Scientist: The target is a DUF86 domain-containing protein: MKQDKVYLQHILDEIDFMINKSNNLSYESFIESELYTRAFSRSIEIIGEAVKNLSKDFKEKHPEIDWRKIAGMRDKLIHHYFKIDYEILWDVIKHKLPLIKNQISNILSKS

The starting minibinder is: NVEEIFRRVERYQREVFRALERIRENGGSGSSSDDEDYAAYERLYAKYQRARREFDRALDRLERQ

Predicted complex (target, then binder):
Amino acid sequence: MKQDKVYLQHILDEIDFMINKSNNLSYESFIESELYTRAFSRSIEIIGEAVKNLSKDFKEKHPEIDWRKIAGMRDKLIHHYFKIDYEILWDVIKHKLPLIKNQISNILSKS
Amino acid sequence: NVEEIFRRVERYQREVFRALERIRENGGSGSSSDDEDYAAYERLYAKYQRARREFDRALDRLERQ
Repeated sequence: MKQDKVYLQHILDEIDFMINKSNNLSYESFIESELYTRAFSRSIEIIGEAVKNLSKDFKEKHPEIDWRKIAGMRDKLIHHYFKIDYEILWDVIKHKLPLIKNQISNILSKS
Repeated sequence: NVEEIFRRVERYQREVFRALERIRENGGSGSSSDDEDYAAYERLYAKYQRARREFDRALDRLERQ
């Protein structure tokens, strides 16, 4: 569906933002910056919302992607007092997002 | 300032997704009203992209200081 590809592009935009900006940060600089922690946390929320808006048919056609895990990333990051766990957020950005980017880019490139 | 730019990015992002949701709610049949809805989305997306680029540049300036 045309809307599914639009949501995928939004997911990539947020991933690219986080990867590119995190390349210029240490973990220590990241957790000391309220601006970066808020911006990256918001990007994770946007990704989850976009995945929830993907059609069921589209997600079924692409079972190689664990859509539930991606949509649930924000919930996994929340711990006591409803605050984001920045160690987990940093790990997601550095180790999970590049893989997700490759998977989604492959989907868009085949169209 | 950077904080104000970020708030604008957040506002436009919410508007962009709301516009996409309206398209889905209206059925997405390819009618002329679908074309108008996608045009409205495209205008909001352009505003969002501009705000995001401003934010990106503001972050770059802070990192170089």

All structures and outcomes here come from computational predictions of the interface, not from measurements.

The binder's Arg52 forms a salt bridge with target Glu14 and rests against Phe17, while its Asp60 pairs with target Lys21. True or false: the Arg52Tyr, Asp60Glu mutant is predicted to outperform the starting design.

Colleague: False, it is predicted to bind far worse. Tyr52 keeps both neighbours, but a hydrogen bond replaces the salt bridge; Glu60 still pairs with Lys21. The lost charge may matter, though this mutant cannot separate the two mutations.

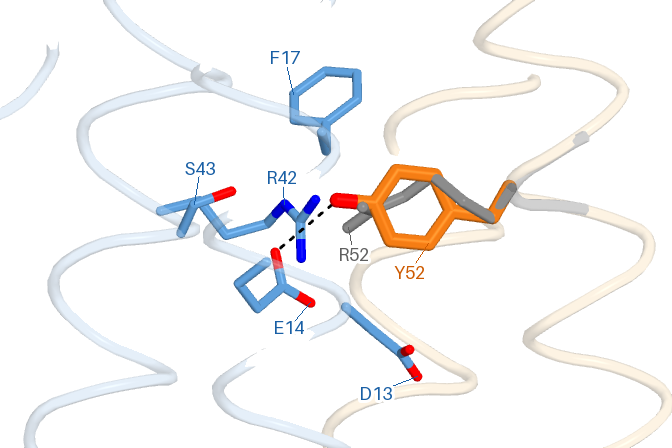
Arg52Tyr near target Glu14 and Phe17, with the old side chain gray, the new one orange and target residues blue. Throughout, dashed lines are the polar contacts of just the one model drawn; the text counts only contacts that most of the models share.

Scientist: The binder's loop residue Ser31 has no lasting target contact. Will Ser31Ala strengthen predicted binding?

Colleague: No, it stays about the same. Alanine also sits clear of the target, which probably explains the tie.

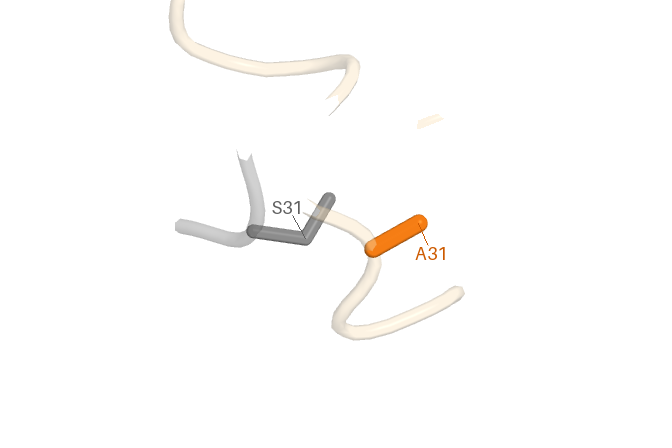
Ser31Ala, with no target residue close enough to show.

Scientist: What does Asp60Glu alone, at the salt bridge to target Lys21, do to predicted affinity?

Colleague: It lowers it. The bridge survives, so the contacts don't explain the loss; perhaps the longer side chain fits less comfortably.

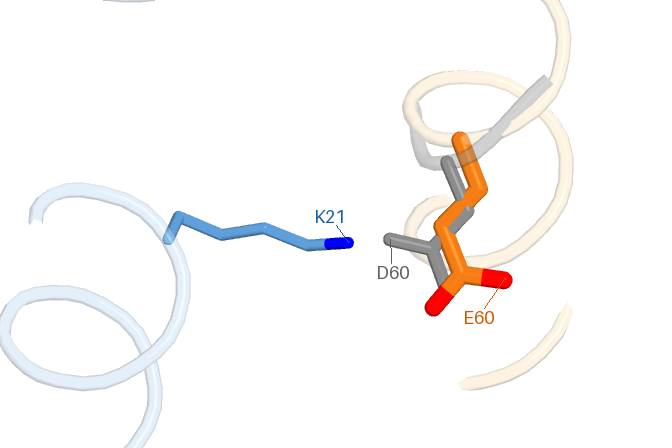
Asp60Glu beside target Lys21.

Scientist: Binder Arg24 touches target Gln3 and hydrogen-bonds to the backbone of Asn53. Would Arg24Phe outperform the best design so far?

Colleague: No, predicted binding is far weaker. The ring lies against target Gln3, Val6 and Tyr7, but that apparently cannot make up for losing arginine's hydrogen bond and charge.

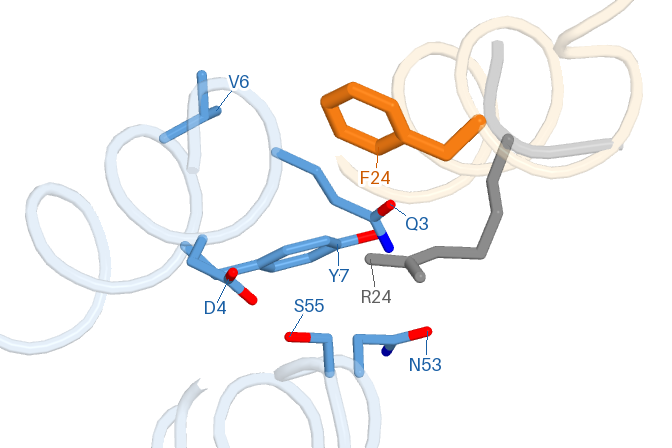
Arg24Phe among target Gln3, Val6, Tyr7 and Asn53.

Scientist: Binder Tyr45 leans on target His10 and hydrogen-bonds to Asp13. Will Tyr45Arg engage the target more strongly?

Colleague: No, less strongly, by prediction. Arginine still touches His10 and makes a salt bridge with Asp13, so the aromatic ring may suit this spot better than a flexible, charged chain.

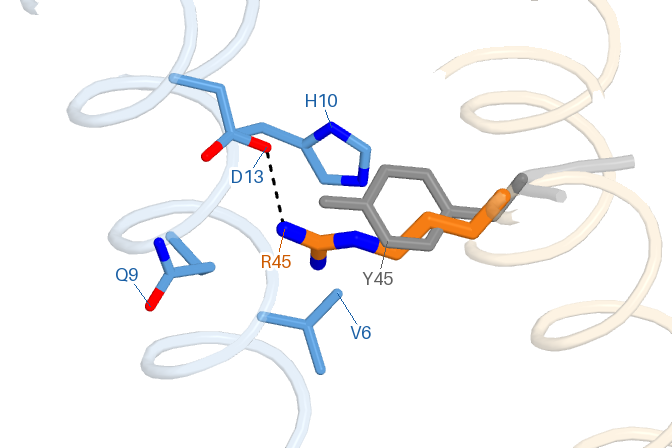
Tyr45Arg near target His10 and Asp13.

Scientist: Binder Glu21 only grazes target Tyr7. What does Glu21Asp do to affinity?

Colleague: It lowers the computed affinity. Aspartate brushes target Tyr7 and Asn53, and such faint contacts offer no clear explanation.

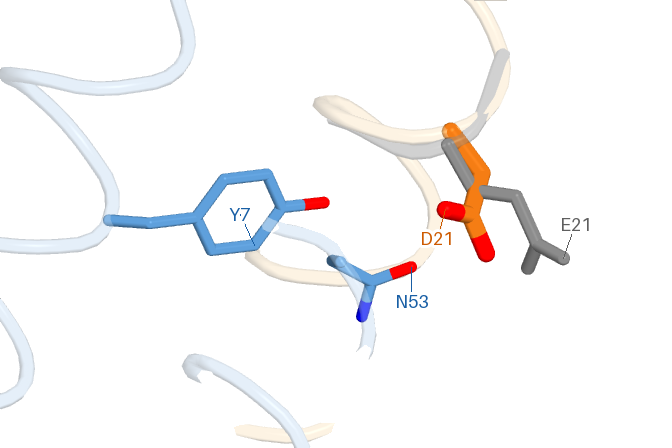
Glu21Asp near target Tyr7 and Asn53.

Scientist: Binder Glu63 lies against target Tyr36 and hydrogen-bonds to it. True or false: Glu63Asp would beat the best design so far.

Colleague: True, predicted binding improves, and the mutation carries forward. Aspartate keeps both interactions, possibly holding them with less flexibility to lose on binding.

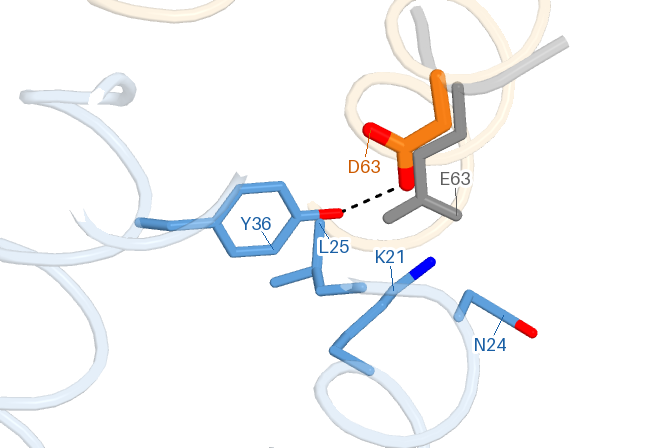
Glu63Asp near target Lys21 and Tyr36.

Scientist: Back to binder Arg52, which meets target Glu14 and Phe17. Will Arg52Val tighten binding?

Colleague: No, it is predicted to weaken it. Valine scarcely reaches Phe17 and cannot pair with Glu14, suggesting that this acidic spot favors a positive partner.

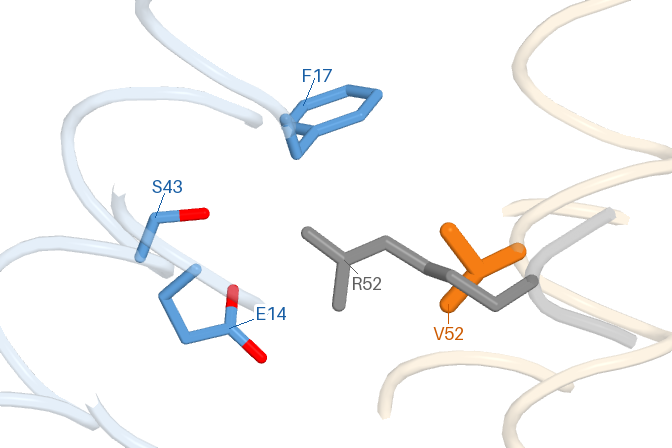
Arg52Val near target Glu14 and Phe17.

Scientist: Binder Arg14 sits near the like-charged target Arg42, and binder Leu62 skims target Leu35. What do Arg14Asp and Leu62Val together do to affinity?

Colleague: Nothing meaningful; predicted affinity holds steady, and neither is kept. Asp14 makes a salt bridge with Arg42, and binder Glu10 and Gln13 gain contacts, while Val62 falls out of touch. Gains and losses may cancel, or all be minor.

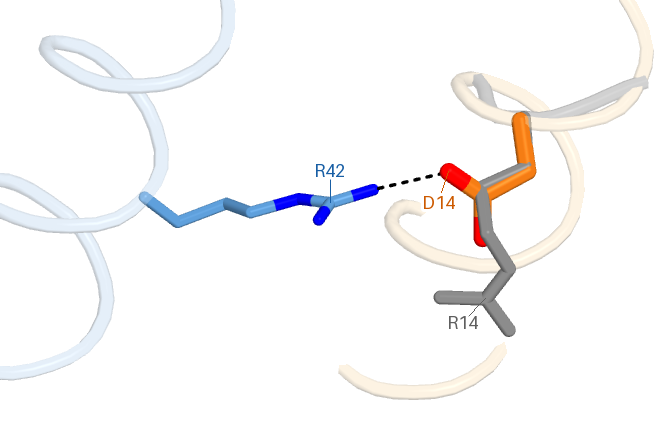
Arg14Asp beside target Arg42.

Scientist: Binder Glu10 lightly touches target Arg42, while binder Phe55 nestles against target Phe17, Leu35 and Ala39. Would Glu10Ala with Phe55Met outperform the best design so far?

Colleague: No, it is expected to underperform. Ala10 still grazes Arg42, but Met55 retains only Ala39. Reduced hydrophobic packing is a plausible cause, though Glu10Ala and contact shifts elsewhere may contribute.

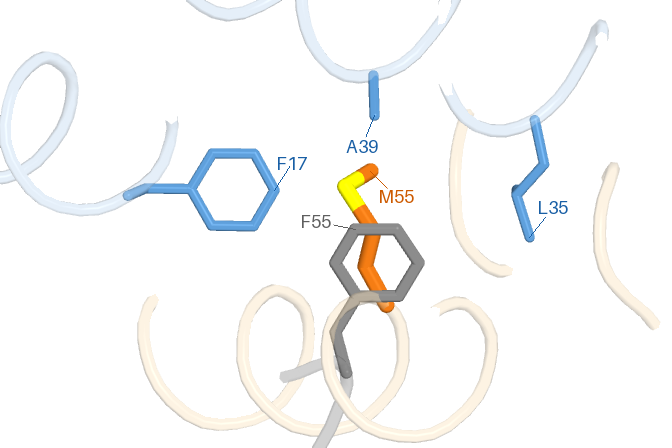
Phe55Met among target Phe17, Leu35 and Ala39.

Scientist: Binder Tyr41 touches target Val6 and hydrogen-bonds to His10; binder Tyr48 hydrogen-bonds to target Glu14. Will Tyr41His with Tyr48Ala bind more strongly?

Colleague: No, less strongly in the prediction. His41 keeps the hydrogen bond but loses Val6, and Ala48 makes no stable contact. Hydrogen bonds to target Arg42 and Lys21 also disappear, so several losses could be responsible.

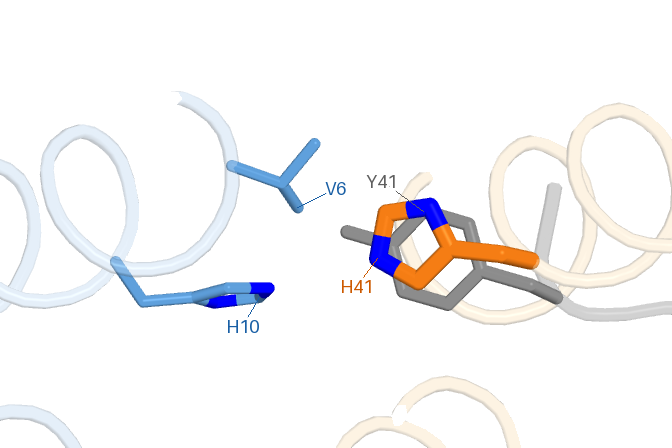
Tyr41His beside target Val6 and His10.

Scientist: Binder Tyr48 and Arg52 both engage target Glu14. What does combining Tyr48Ser and Arg52Val do to affinity?

Colleague: It lowers predicted affinity sharply. Neither short side chain holds on to the target, and the same hydrogen bonds elsewhere vanish. Depriving Glu14 of both partners is probably costly.

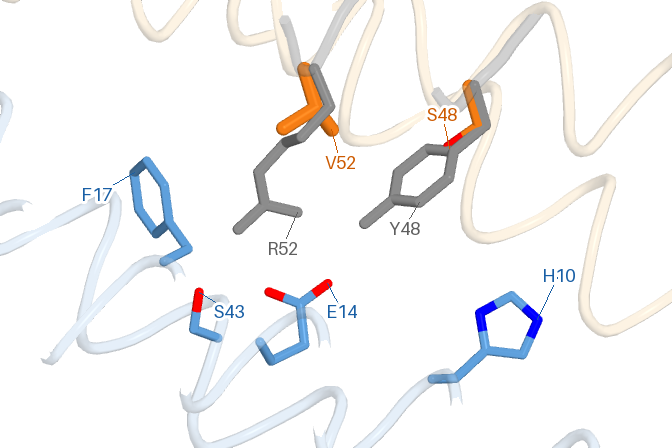
Tyr48Ser and Arg52Val near target His10, Glu14 and Phe17.

Scientist: Binder Tyr38 just brushes target Lys2. True or false: Tyr38Trp would outperform the best design so far.

Colleague: True, modelled binding improves, and Trp38 is kept alongside Asp63. The larger ring covers target Lys2, Gln3 and Val6, likely burying more surface at this end of the interface.

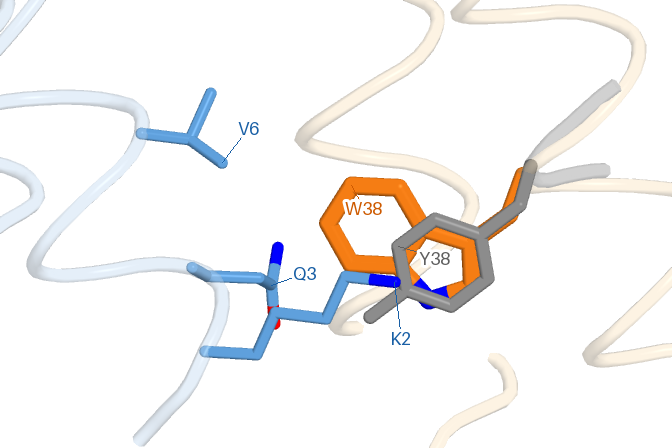
Tyr38Trp beside target Lys2, Gln3 and Val6.

Scientist: Binder Val2 rests on target Leu35, and binder Tyr48 hydrogen-bonds to target Glu14. Will Val2Ala with Tyr48Lys engage the target more strongly?

Colleague: Yes, predicted binding strengthens, and both carry forward. Lys48 forms salt bridges with target Asp13 and Glu14. Ala2 hardly reaches Leu35, which binder Phe6 now contacts. The charge pairing is an appealing explanation, but neither mutation is tested alone.

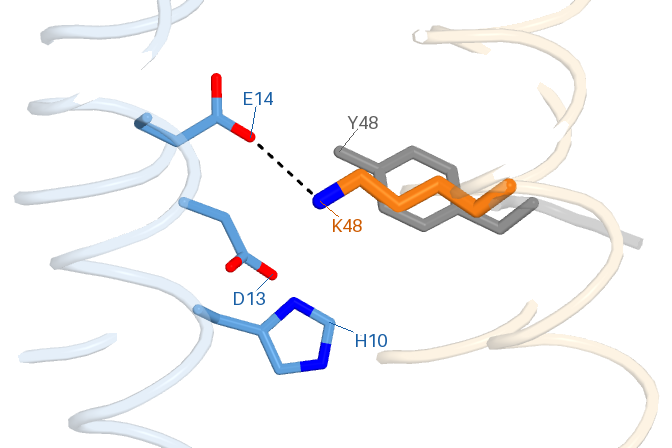
Tyr48Lys near target His10, Asp13 and Glu14.

Scientist: Binder Ile23 sits against target Gln3. What does Ile23Glu do to affinity?

Colleague: Computed affinity holds steady, so isoleucine stays. Glutamate hydrogen-bonds to Gln3 as neighbouring contacts adjust, apparently an even trade for the packing.

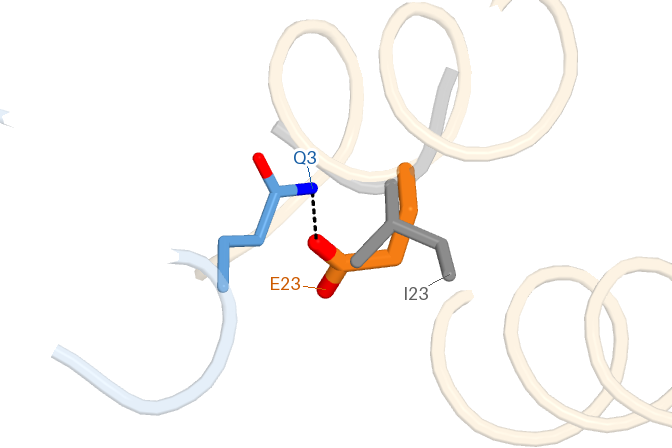
Ile23Glu beside target Gln3.

Scientist: Binder Glu21 still only skims target Tyr7. Would Glu21Ile beat the best design so far?

Colleague: No, the two are predicted to tie, and glutamate stays. Isoleucine grazes target Tyr7 and Asn53, probably too lightly to add useful packing.

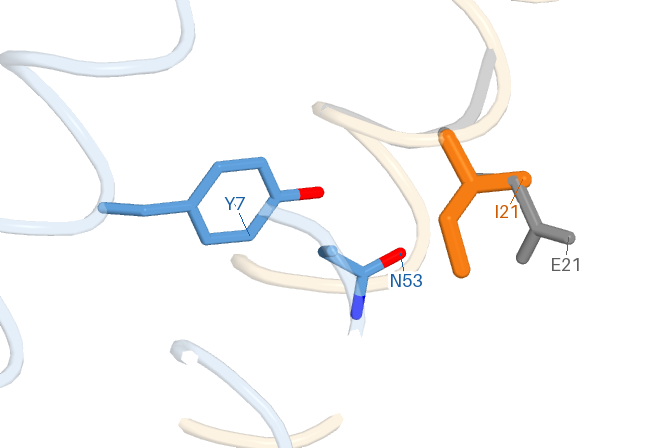
Glu21Ile near target Tyr7 and Asn53.

Scientist: Will Arg52Lys, where the binder meets target Glu14 and Phe17, strengthen binding?

Colleague: No, predicted binding is about as strong, and arginine stays. Lys52 preserves the salt bridge and packing, which seems sufficient even though binder Lys48 lets go of Glu14.

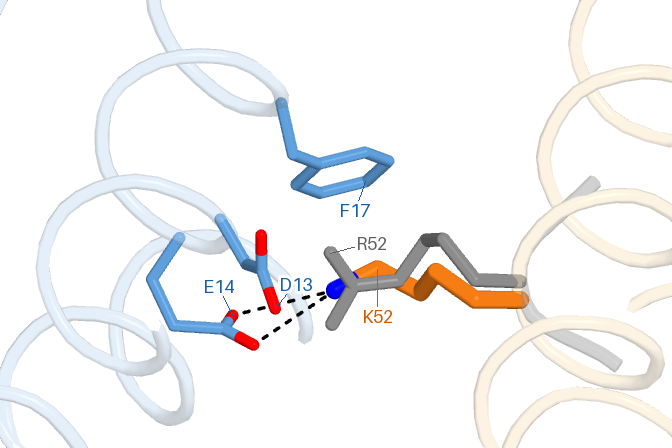
Arg52Lys near target Asp13, Glu14 and Phe17.

Scientist: With binder Arg52 still on target Glu14 and Phe17, what does Arg52Val do to affinity in the present design?

Colleague: Nothing meaningful is predicted, so it isn't kept. Valine loses both contacts, yet the earlier penalty is gone. Binder Lys48 may now supply the charge that Glu14 favors, although positions 2 and 38 have changed too.

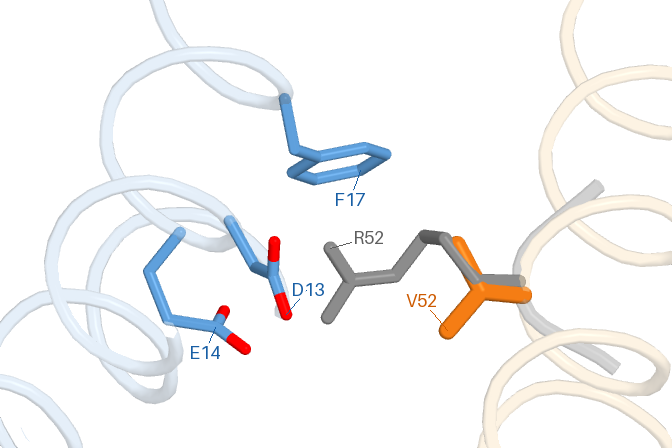
Arg52Val near target Asp13, Glu14 and Phe17.

Scientist: Which design is best overall?

Colleague: The one carrying Val2Ala, Tyr38Trp, Tyr48Lys and Glu63Asp. Its interface is confidently modelled, and it is predicted to bind far better than the start: NAEEIFRRVERYQREVFRALERIRENGGSGSSSDDEDWAAYERLYAKKQRARREFDRALDRLDRQ

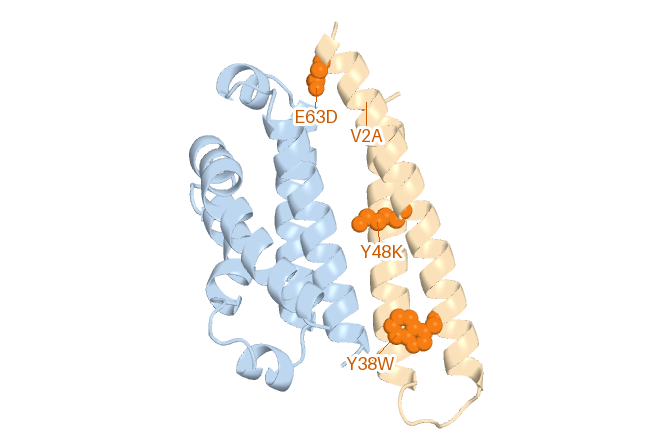
The final complex, with the target pale blue, the binder pale orange and mutated side chains as orange spheres.

Scientist: So what does this target want from a binder?

Colleague: The predictions favor two helices presenting large hydrophobic side chains alongside well-placed charges. On the binder's second helix, that means aromatics: Trp38 over target Lys2, Gln3 and Val6, Tyr41 and Tyr45 around target His10, and Phe55 against target Phe17, Leu35 and Ala39. The evidence for Tyr41 and Phe55 comes only from double mutants. The binder's own Phe6, Phe17, Leu20 and Leu59 also pack against the target, but are never varied.

Target Asp13 and Glu14 appear to favor a positive partner at binder position 48 or 52. Aspartate is preferred to glutamate at binder positions 60 and 63, facing target Lys21 and Tyr36, and binder Arg24 supplies a hydrogen bond to target Asn53.

The predictions argue against phenylalanine at binder position 24, arginine at 45, aspartate at 21, and leaving target Glu14 without a positive neighbour. A new salt bridge does not by itself promise better predicted binding.